How can a small helical protein grip a surface that mixes acidic loops, basic side chains and exposed nonpolar groups? Charges need suitable partners, polar groups that give up water need replacement hydrogen bonds, and nonpolar patches need side chains of matching shape. Here that surface belongs to a nuclear transport factor 2 family protein from Actinomycetospora, and the binder is a 74-residue minibinder.

The target sequence: MSAAAGSVGGTTAAALEATVRGYMDACTAGDADGIAGFLSGNARHYFPPDMYDGPWKGARVIAQRWATAVRERGSSWTVDAIVVDEPRRQAVCEWTHHKGSLGVILRGAEWYEFDDDGLITEIRAYYASPQAPDHTRLELGGFDYAGRGYPYA

The starting binder: SKEELIKLVEDAINLTQNKIISLAEDILVSDPDFSPDFIKKTYRKFQELGYANFQGDYEKMEEVKKEILELIAQ

Folding the sequences together gives this model.
Amino acid sequence: MSAAAGSVGGTTAAALEATVRGYMDACTAGDADGIAGFLSGNARHYFPPDMYDGPWKGARVIAQRWATAVRERGSSWTVDAIVVDEPRRQAVCEWTHHKGSLGVILRGAEWYEFDDDGLITEIRAYYASPQAPDHTRLELGGFDYAGRGYPYA
Amino acid sequence: SKEELIKLVEDAINLTQNKIISLAEDILVSDPDFSPDFIKKTYRKFQELGYANFQGDYEKMEEVKKEILELIAQ
Repeated sequence: MSAAAGSVGGTTAAALEATVRGYMDACTAGDADGIAGFLSGNARHYFPPDMYDGPWKGARVIAQRWATAVRERGSSWTVDAIVVDEPRRQAVCEWTHHKGSLGVILRGAEWYEFDDDGLITEIRAYYASPQAPDHTRLELGGFDYAGRGYPYA
Repeated sequence: SKEELIKLVEDAINLTQNKIISLAEDILVSDPDFSPDFIKKTYRKFQELGYANFQGDYEKMEEVKKEILELIAQ
């Protein structure tokens, strides 16, 4: 079975959401090949200034950096909320990143852009700020994560 | 290595908060001789150092630098 002329790829809202969740699951698994499979070859990952020697350029670089984070830092991620704008091929998720080896929980959001095939072409990560006094939880101030159903422990 | 951490402490005044923290993270997790307890305690102090630098609180930076050097010396 072939797609209709003018192609209908993996760019429906459901498909784009599945791609973000699959990408994050592959990151948590430390599966570099799996991670790269969600990304276009020239994908870029942006961070706040001076973080992680960013930006990371290329699907293989992104995949290897996150797989290393799992091996070395005990990293895992959850997608806590997501909004998809299908016409623009964009998504925004809220995430939690546990760095188990460092004893740190980070919260943030990131924008995703996708190509016509539904592969991620750009990720722009925004980290919660300001720092909590207990520097082990980098979270929004006064937000009830546990009561709102976010991962907490 | 501990030598790399000492160098970072010395250079911190000239770095951004994010750079201090990112470099500390890389040094701490890449050295097989560091115990999990040392990694967690020391990383937290580098977070404090970076935050003090961001705020321009150089008196606090000096206090935290001394604490880091004390941890390294243990």

All structures here are computed, and every change in binding is a prediction rather than a measurement.

At the start, the binder's helix 2 and the loop before it lie against the target's loop from P49 to D53, with the far end of the helix reaching target E72, R73, K99 and L102. Binder helix 3 runs past target S101 to V104 and on to the loop carrying H135 and T136. Each trial edits the best design so far, called the parent sequence. Edits always refer to binder residues.

What happens with E25D, R44E and E48Y together? They are predicted to weaken binding greatly, and the model cannot place the variant reliably. In the parent sequence, binder E25 on helix 2 forms salt bridges with target R73 and K99 and rests against L102. On helix 3, R44 touches target T136 and E48 meets H135. The edits shorten an acid, reverse a charge and add a ring, and their effects cannot be separated.

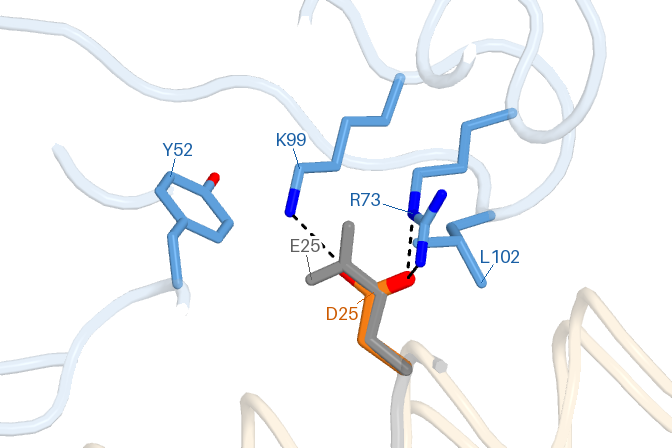
E25D is shown near target Y52, R73, K99 and L102, with the old side chain gray, the new one orange and target residues blue, as in all close-ups. The close-ups each come from a single predicted structure, whose polar contacts are dashed; only those that persist from model to model count as bonds in the text.

How does the binder respond to E25K, D26T and E48M? The modelled interface deteriorates sharply, leaving no trustworthy arrangement. Binder E25 and D26 both pair with target R73 in the parent sequence. Removing both acids and bringing a lysine toward R73 and K99 plausibly replaces attraction with repulsion, though M48 may also contribute.

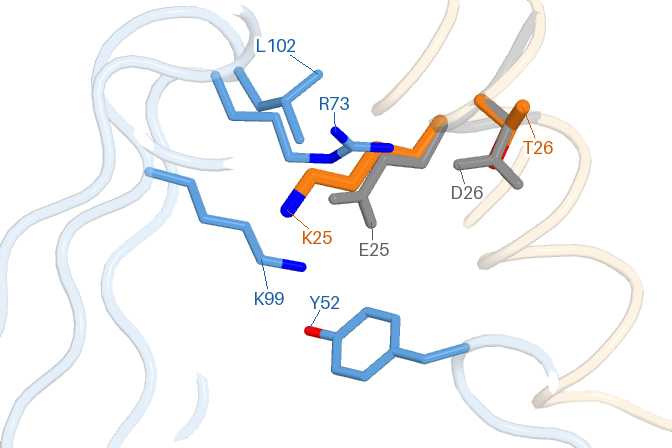
E25K and D26T are shown near target Y52, R73, K99 and L102, with the variant laid onto the earlier design's pose.

What does Q47L do on helix 3? It is predicted to strengthen binding. The glutamine lies against target H135 and hydrogen-bonds to its backbone, while leucine keeps only the packing. A nonpolar side chain may suit this spot because it costs less to remove from water, so a hydrogen bond is not always worth keeping. Q47L joins the parent sequence.

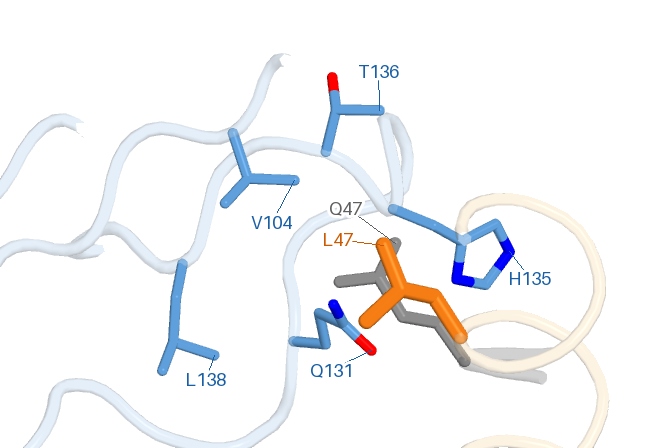
Q47L is shown among target V104, Q131, H135, T136 and L138.

What follows from Y43K with E48D? The pair is predicted to be strongly deleterious, and the binder's position becomes uncertain. Binder Y43 on helix 3 covers target L102 and V104, a nonpolar patch that a charged, flexible lysine would probably cover poorly. D48 also shortens a side chain that touches target H135, so either edit could matter.

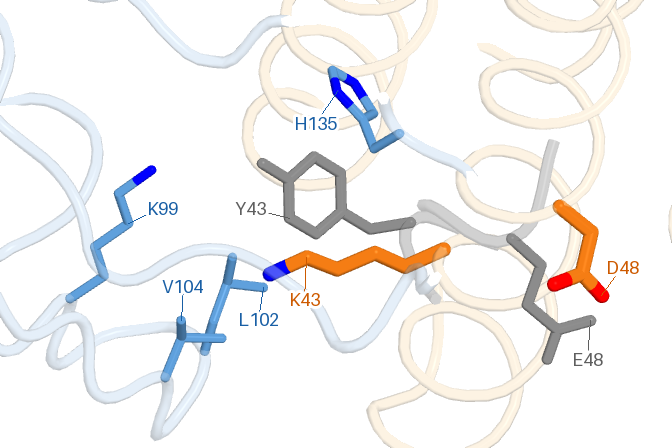
Y43K and E48D are shown with target K99, L102, V104 and H135.

And V29W with E48K? Predicted binding falls steeply, with no dependable model of the complex. Binder V29 on helix 2 nestles against target E72, R73 and L102, where tryptophan may be too bulky. The simultaneous charge reversal beside target H135 prevents a firm attribution.

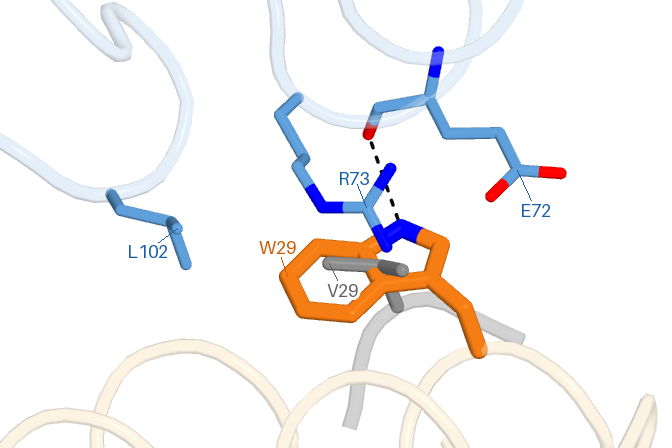
V29W is shown beside target E72, R73 and L102.

What is the effect of L47V? The modelled interface deteriorates. Valine still touches target H135, as leucine does, so the contacts alone do not explain the loss. Its shorter reach and lower preference for helices are possible reasons. Being nonpolar is apparently not enough here, and L47 stays.

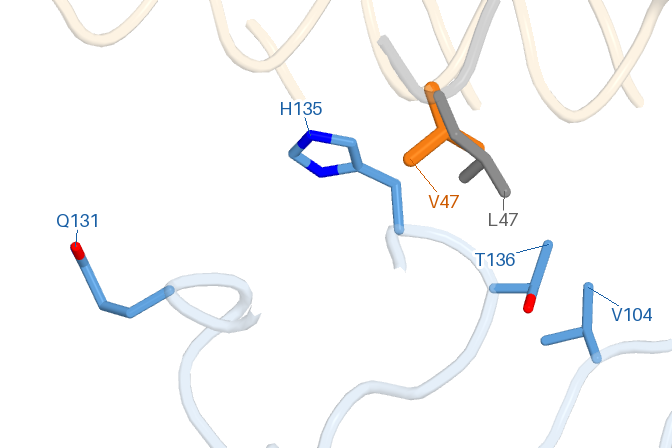
L47V is shown among target V104, Q131, H135 and T136.

How do N18S, E25N and V29L fare, all on helix 2? Together they are predicted to weaken binding severely, and no convincing placement emerges. Binder N18 hydrogen-bonds to the backbone of target P49 and leans on D50, which serine may be too short to do. N25 lacks the charge for salt bridges with target R73 and K99, and L29 adds bulk near E72. Any of these could be responsible.

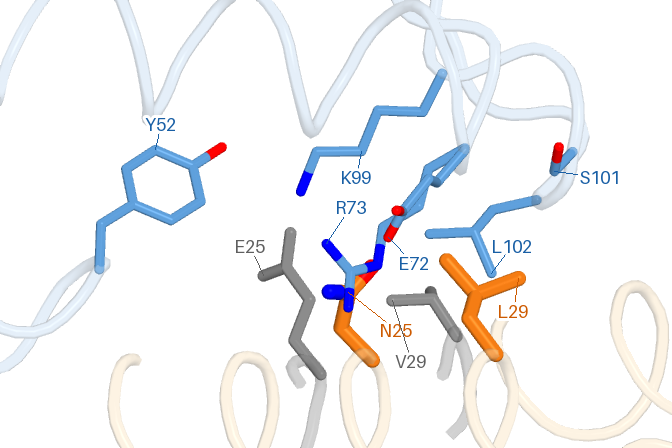
E25N and V29L are shown with target Y52, E72, R73, K99, S101 and L102.

What about V29I alone? It is predicted to be highly deleterious. Isoleucine meets the same target residues as valine, E72, R73 and L102, so no lost contact accounts for the result. A tight space is one reading, consistent with the tryptophan and leucine variants, but only this trial isolates the position.

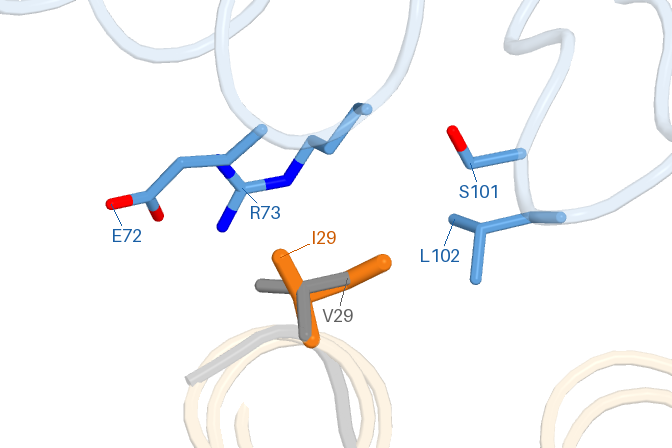
V29I is shown beside target E72, R73, S101 and L102.

What comes of N18Y with E25M? The modelled interface deteriorates markedly, and the model no longer settles on a docking position. Tyrosine puts a large ring where a small amide bonds to the backbone of target P49. Methionine could still lie against target L102, but cannot form salt bridges with R73 and K99. Polar contacts may therefore be lost in both places.

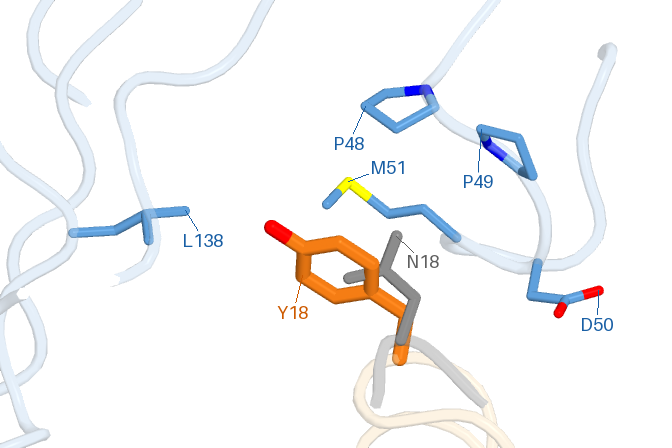
N18Y is shown near target P48, P49, D50, M51 and L138.

What if L47V is paired with E70D? The combination is predicted to weaken binding. V47 again retains the contact with target H135, while binder position 70, on helix 4, has no lasting contact with the target as either acid. The result resembles L47V alone, so the valine is the likelier cause.

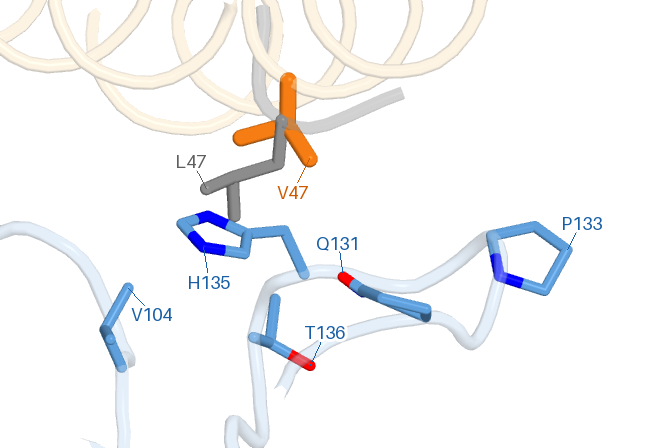
L47V is shown with target V104, Q131, P133, H135 and T136.

How do E25K and L47K affect the complex? They are predicted to be very deleterious, and the binding geometry is left unresolved. K25 would face the like charges of target R73 and K99, while K47 puts a charge where leucine rests on target H135. Both are plausible liabilities, and neither is tested alone.

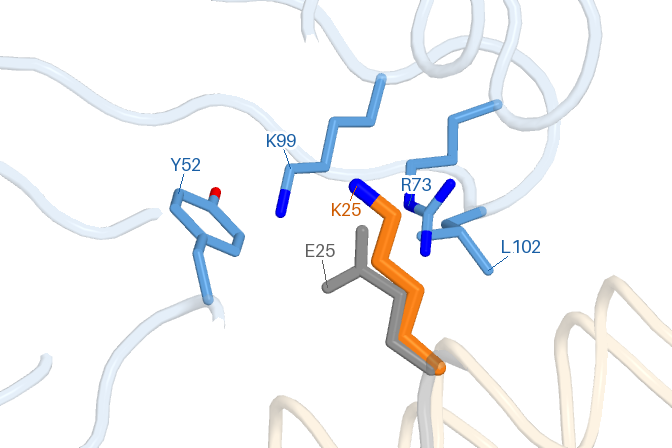
E25K is shown near target Y52, R73, K99 and L102, with the variant laid onto the earlier design's pose.

What results from E25D with I39M? Binding is predicted to weaken. D25 keeps the salt bridges with target R73 and K99 and still touches L102, but no longer packs against K99. On helix 3, I39 only grazes target S101 and L102, whereas M39 settles against S101. Glutamate's extra length may matter alongside its charge, although the methionine could also cause the loss.

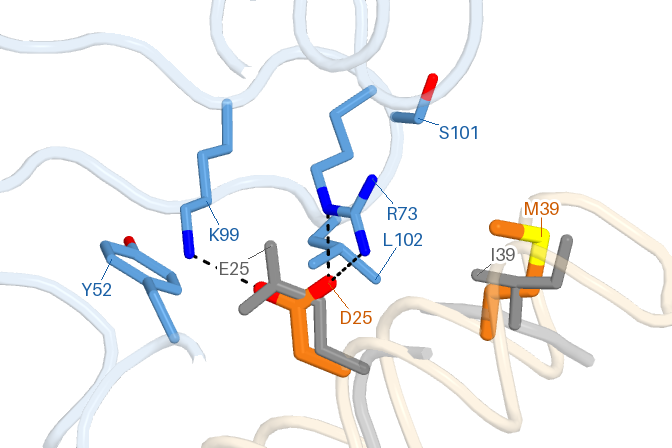
E25D and I39M are shown with target Y52, R73, K99, S101 and L102.

What do T16S and R44H bring? The modelled interface improves. In the loop before helix 2, serine preserves threonine's hydrogen bond to target D50. H44 keeps arginine's contact with target T136 and adds a hydrogen bond to the backbone of L102. Elsewhere, binder Y51 shifts from target Q131 to P130 and A132, binder V29 loses target L102, and binder K40 loses target S101. The compact histidine's new bond is a plausible source of the gain, but credit cannot be divided. Both edits are carried forward.

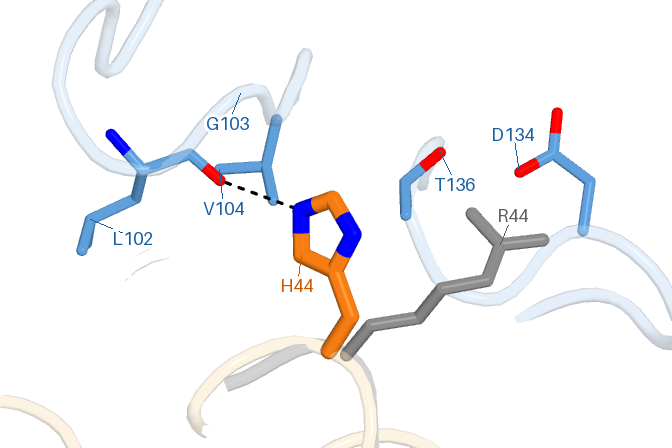
R44H is shown among target L102, G103, V104, D134 and T136.

Where do S22M, K41E and E48A lead? They are predicted to be beneficial. On helix 2, M22 trades serine's hydrogen bond to the backbone of target Y52 for packing against target M51 and Y52, which suit a long nonpolar side chain. Binder position 41 makes no persistent contact before or after, and A48 only brushes the target H135 that glutamate rested on.

Meanwhile, binder K40 regains target S101, binder H44 also bonds to the backbone of target G103, and binder D26 is no longer close to the like charge of target D53. The new packing and the eased repulsion may both help, though no edit is isolated. All three enter the parent sequence.

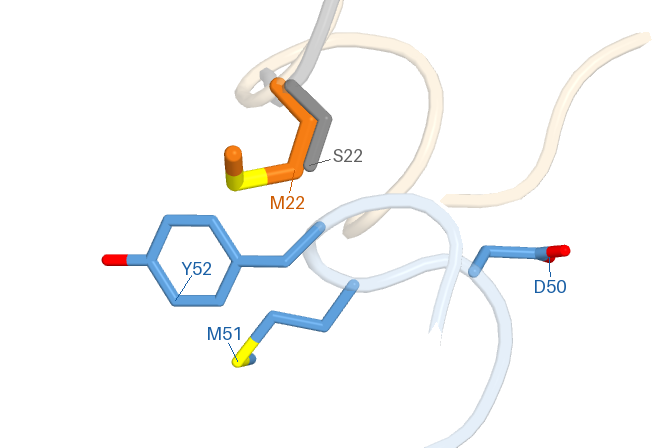
S22M is shown beside target D50, M51 and Y52.

What happens when Q17N accompanies D26I on helix 2? Predicted binding weakens considerably. N17 loses glutamine's faint contact with target P130, and I26 gives up the salt bridge with target R73, hardly reaching it. Binder M22, E25 and K40 also lose their packing against target M51, K99 and S101, respectively. The missing salt bridge is the likelier cause, though Q17N may share in it.

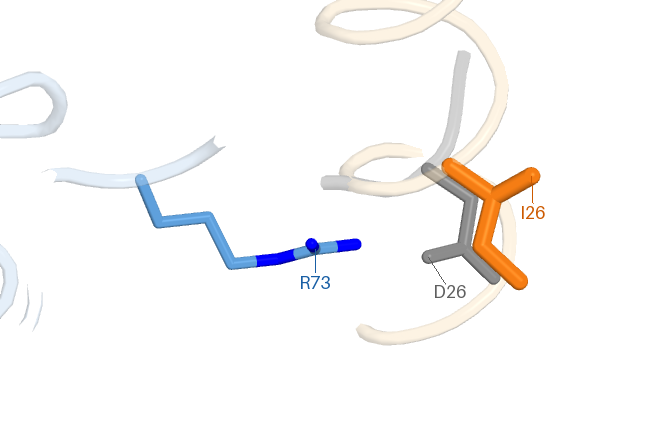
D26I is shown next to target R73.

What is the outcome of H44R, L47Q and A48E, which restore starting residues on helix 3? The modelled interface deteriorates greatly. R44 lies against target H135 and T136 but lacks histidine's bonds to the backbone of L102 and G103. Q47 recovers its bond to the backbone of target H135 yet loses leucine's contact with T136, while E48, like alanine, only skims H135. Binder V29 regains target L102, and binder Y51 loses target A132. The result fits the earlier predicted gain from L47 and supports a role for H44 without proving it. The parent sequence is retained.

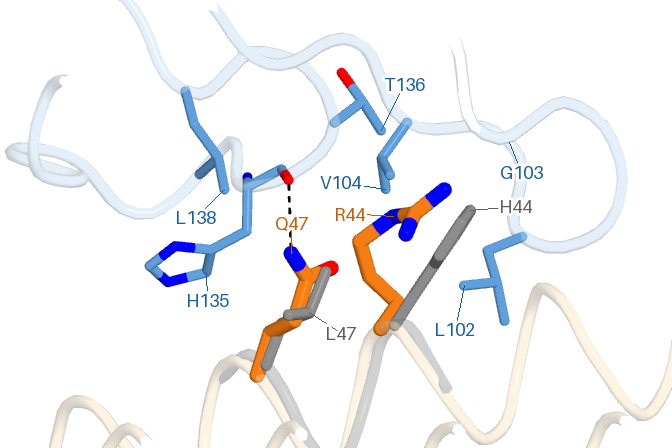
H44R and L47Q are shown with target L102, G103, V104, H135, T136 and L138.

The best design overall carries T16S, S22M, K41E, R44H, Q47L and E48A. It is predicted to bind far better than the starting binder, and its interface is modelled with confidence.

Its sequence: SKEELIKLVEDAINLSQNKIIMLAEDILVSDPDFSPDFIKETYHKFLALGYANFQGDYEKMEEVKKEILELIAQ

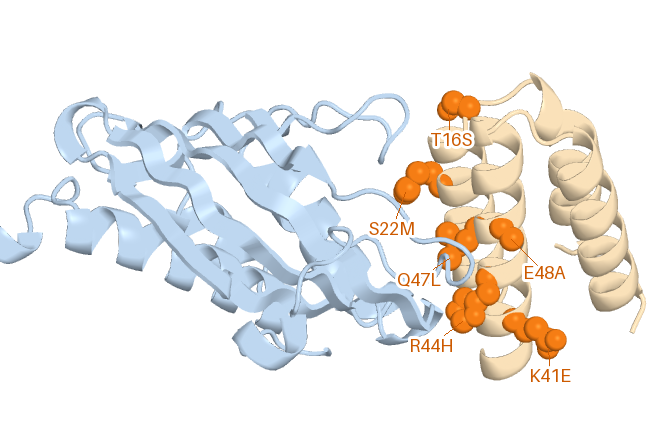
The whole final complex is shown with the target pale blue, the binder pale orange and side chains that differ from the start as orange spheres.

Along binder helix 2 and the preceding loop, the predictions favor small polar residues, S16 and N18, against target P49 and D50, and a nonpolar M22 over target M51 and Y52. They favor the acids E25 and D26 facing target R73, with E25 also reaching K99, and a compact V29 nearby. Along helix 3, they favor an aromatic Y43 over target L102 and V104, H44 bonding to the backbone of L102 and G103, and L47 against H135 and T136. Binder K19, K40 and Y51 add packing but are never varied, and a small A48 is tolerated.

The predictions argue against removing or reversing the charges at binder positions 25 and 26, enlarging position 29, or exchanging L47 for valine or glutamine. The preferences for V29 and L47 are the firmest because they rest on single edits, while the others are inferred from combined edits and modelled contacts.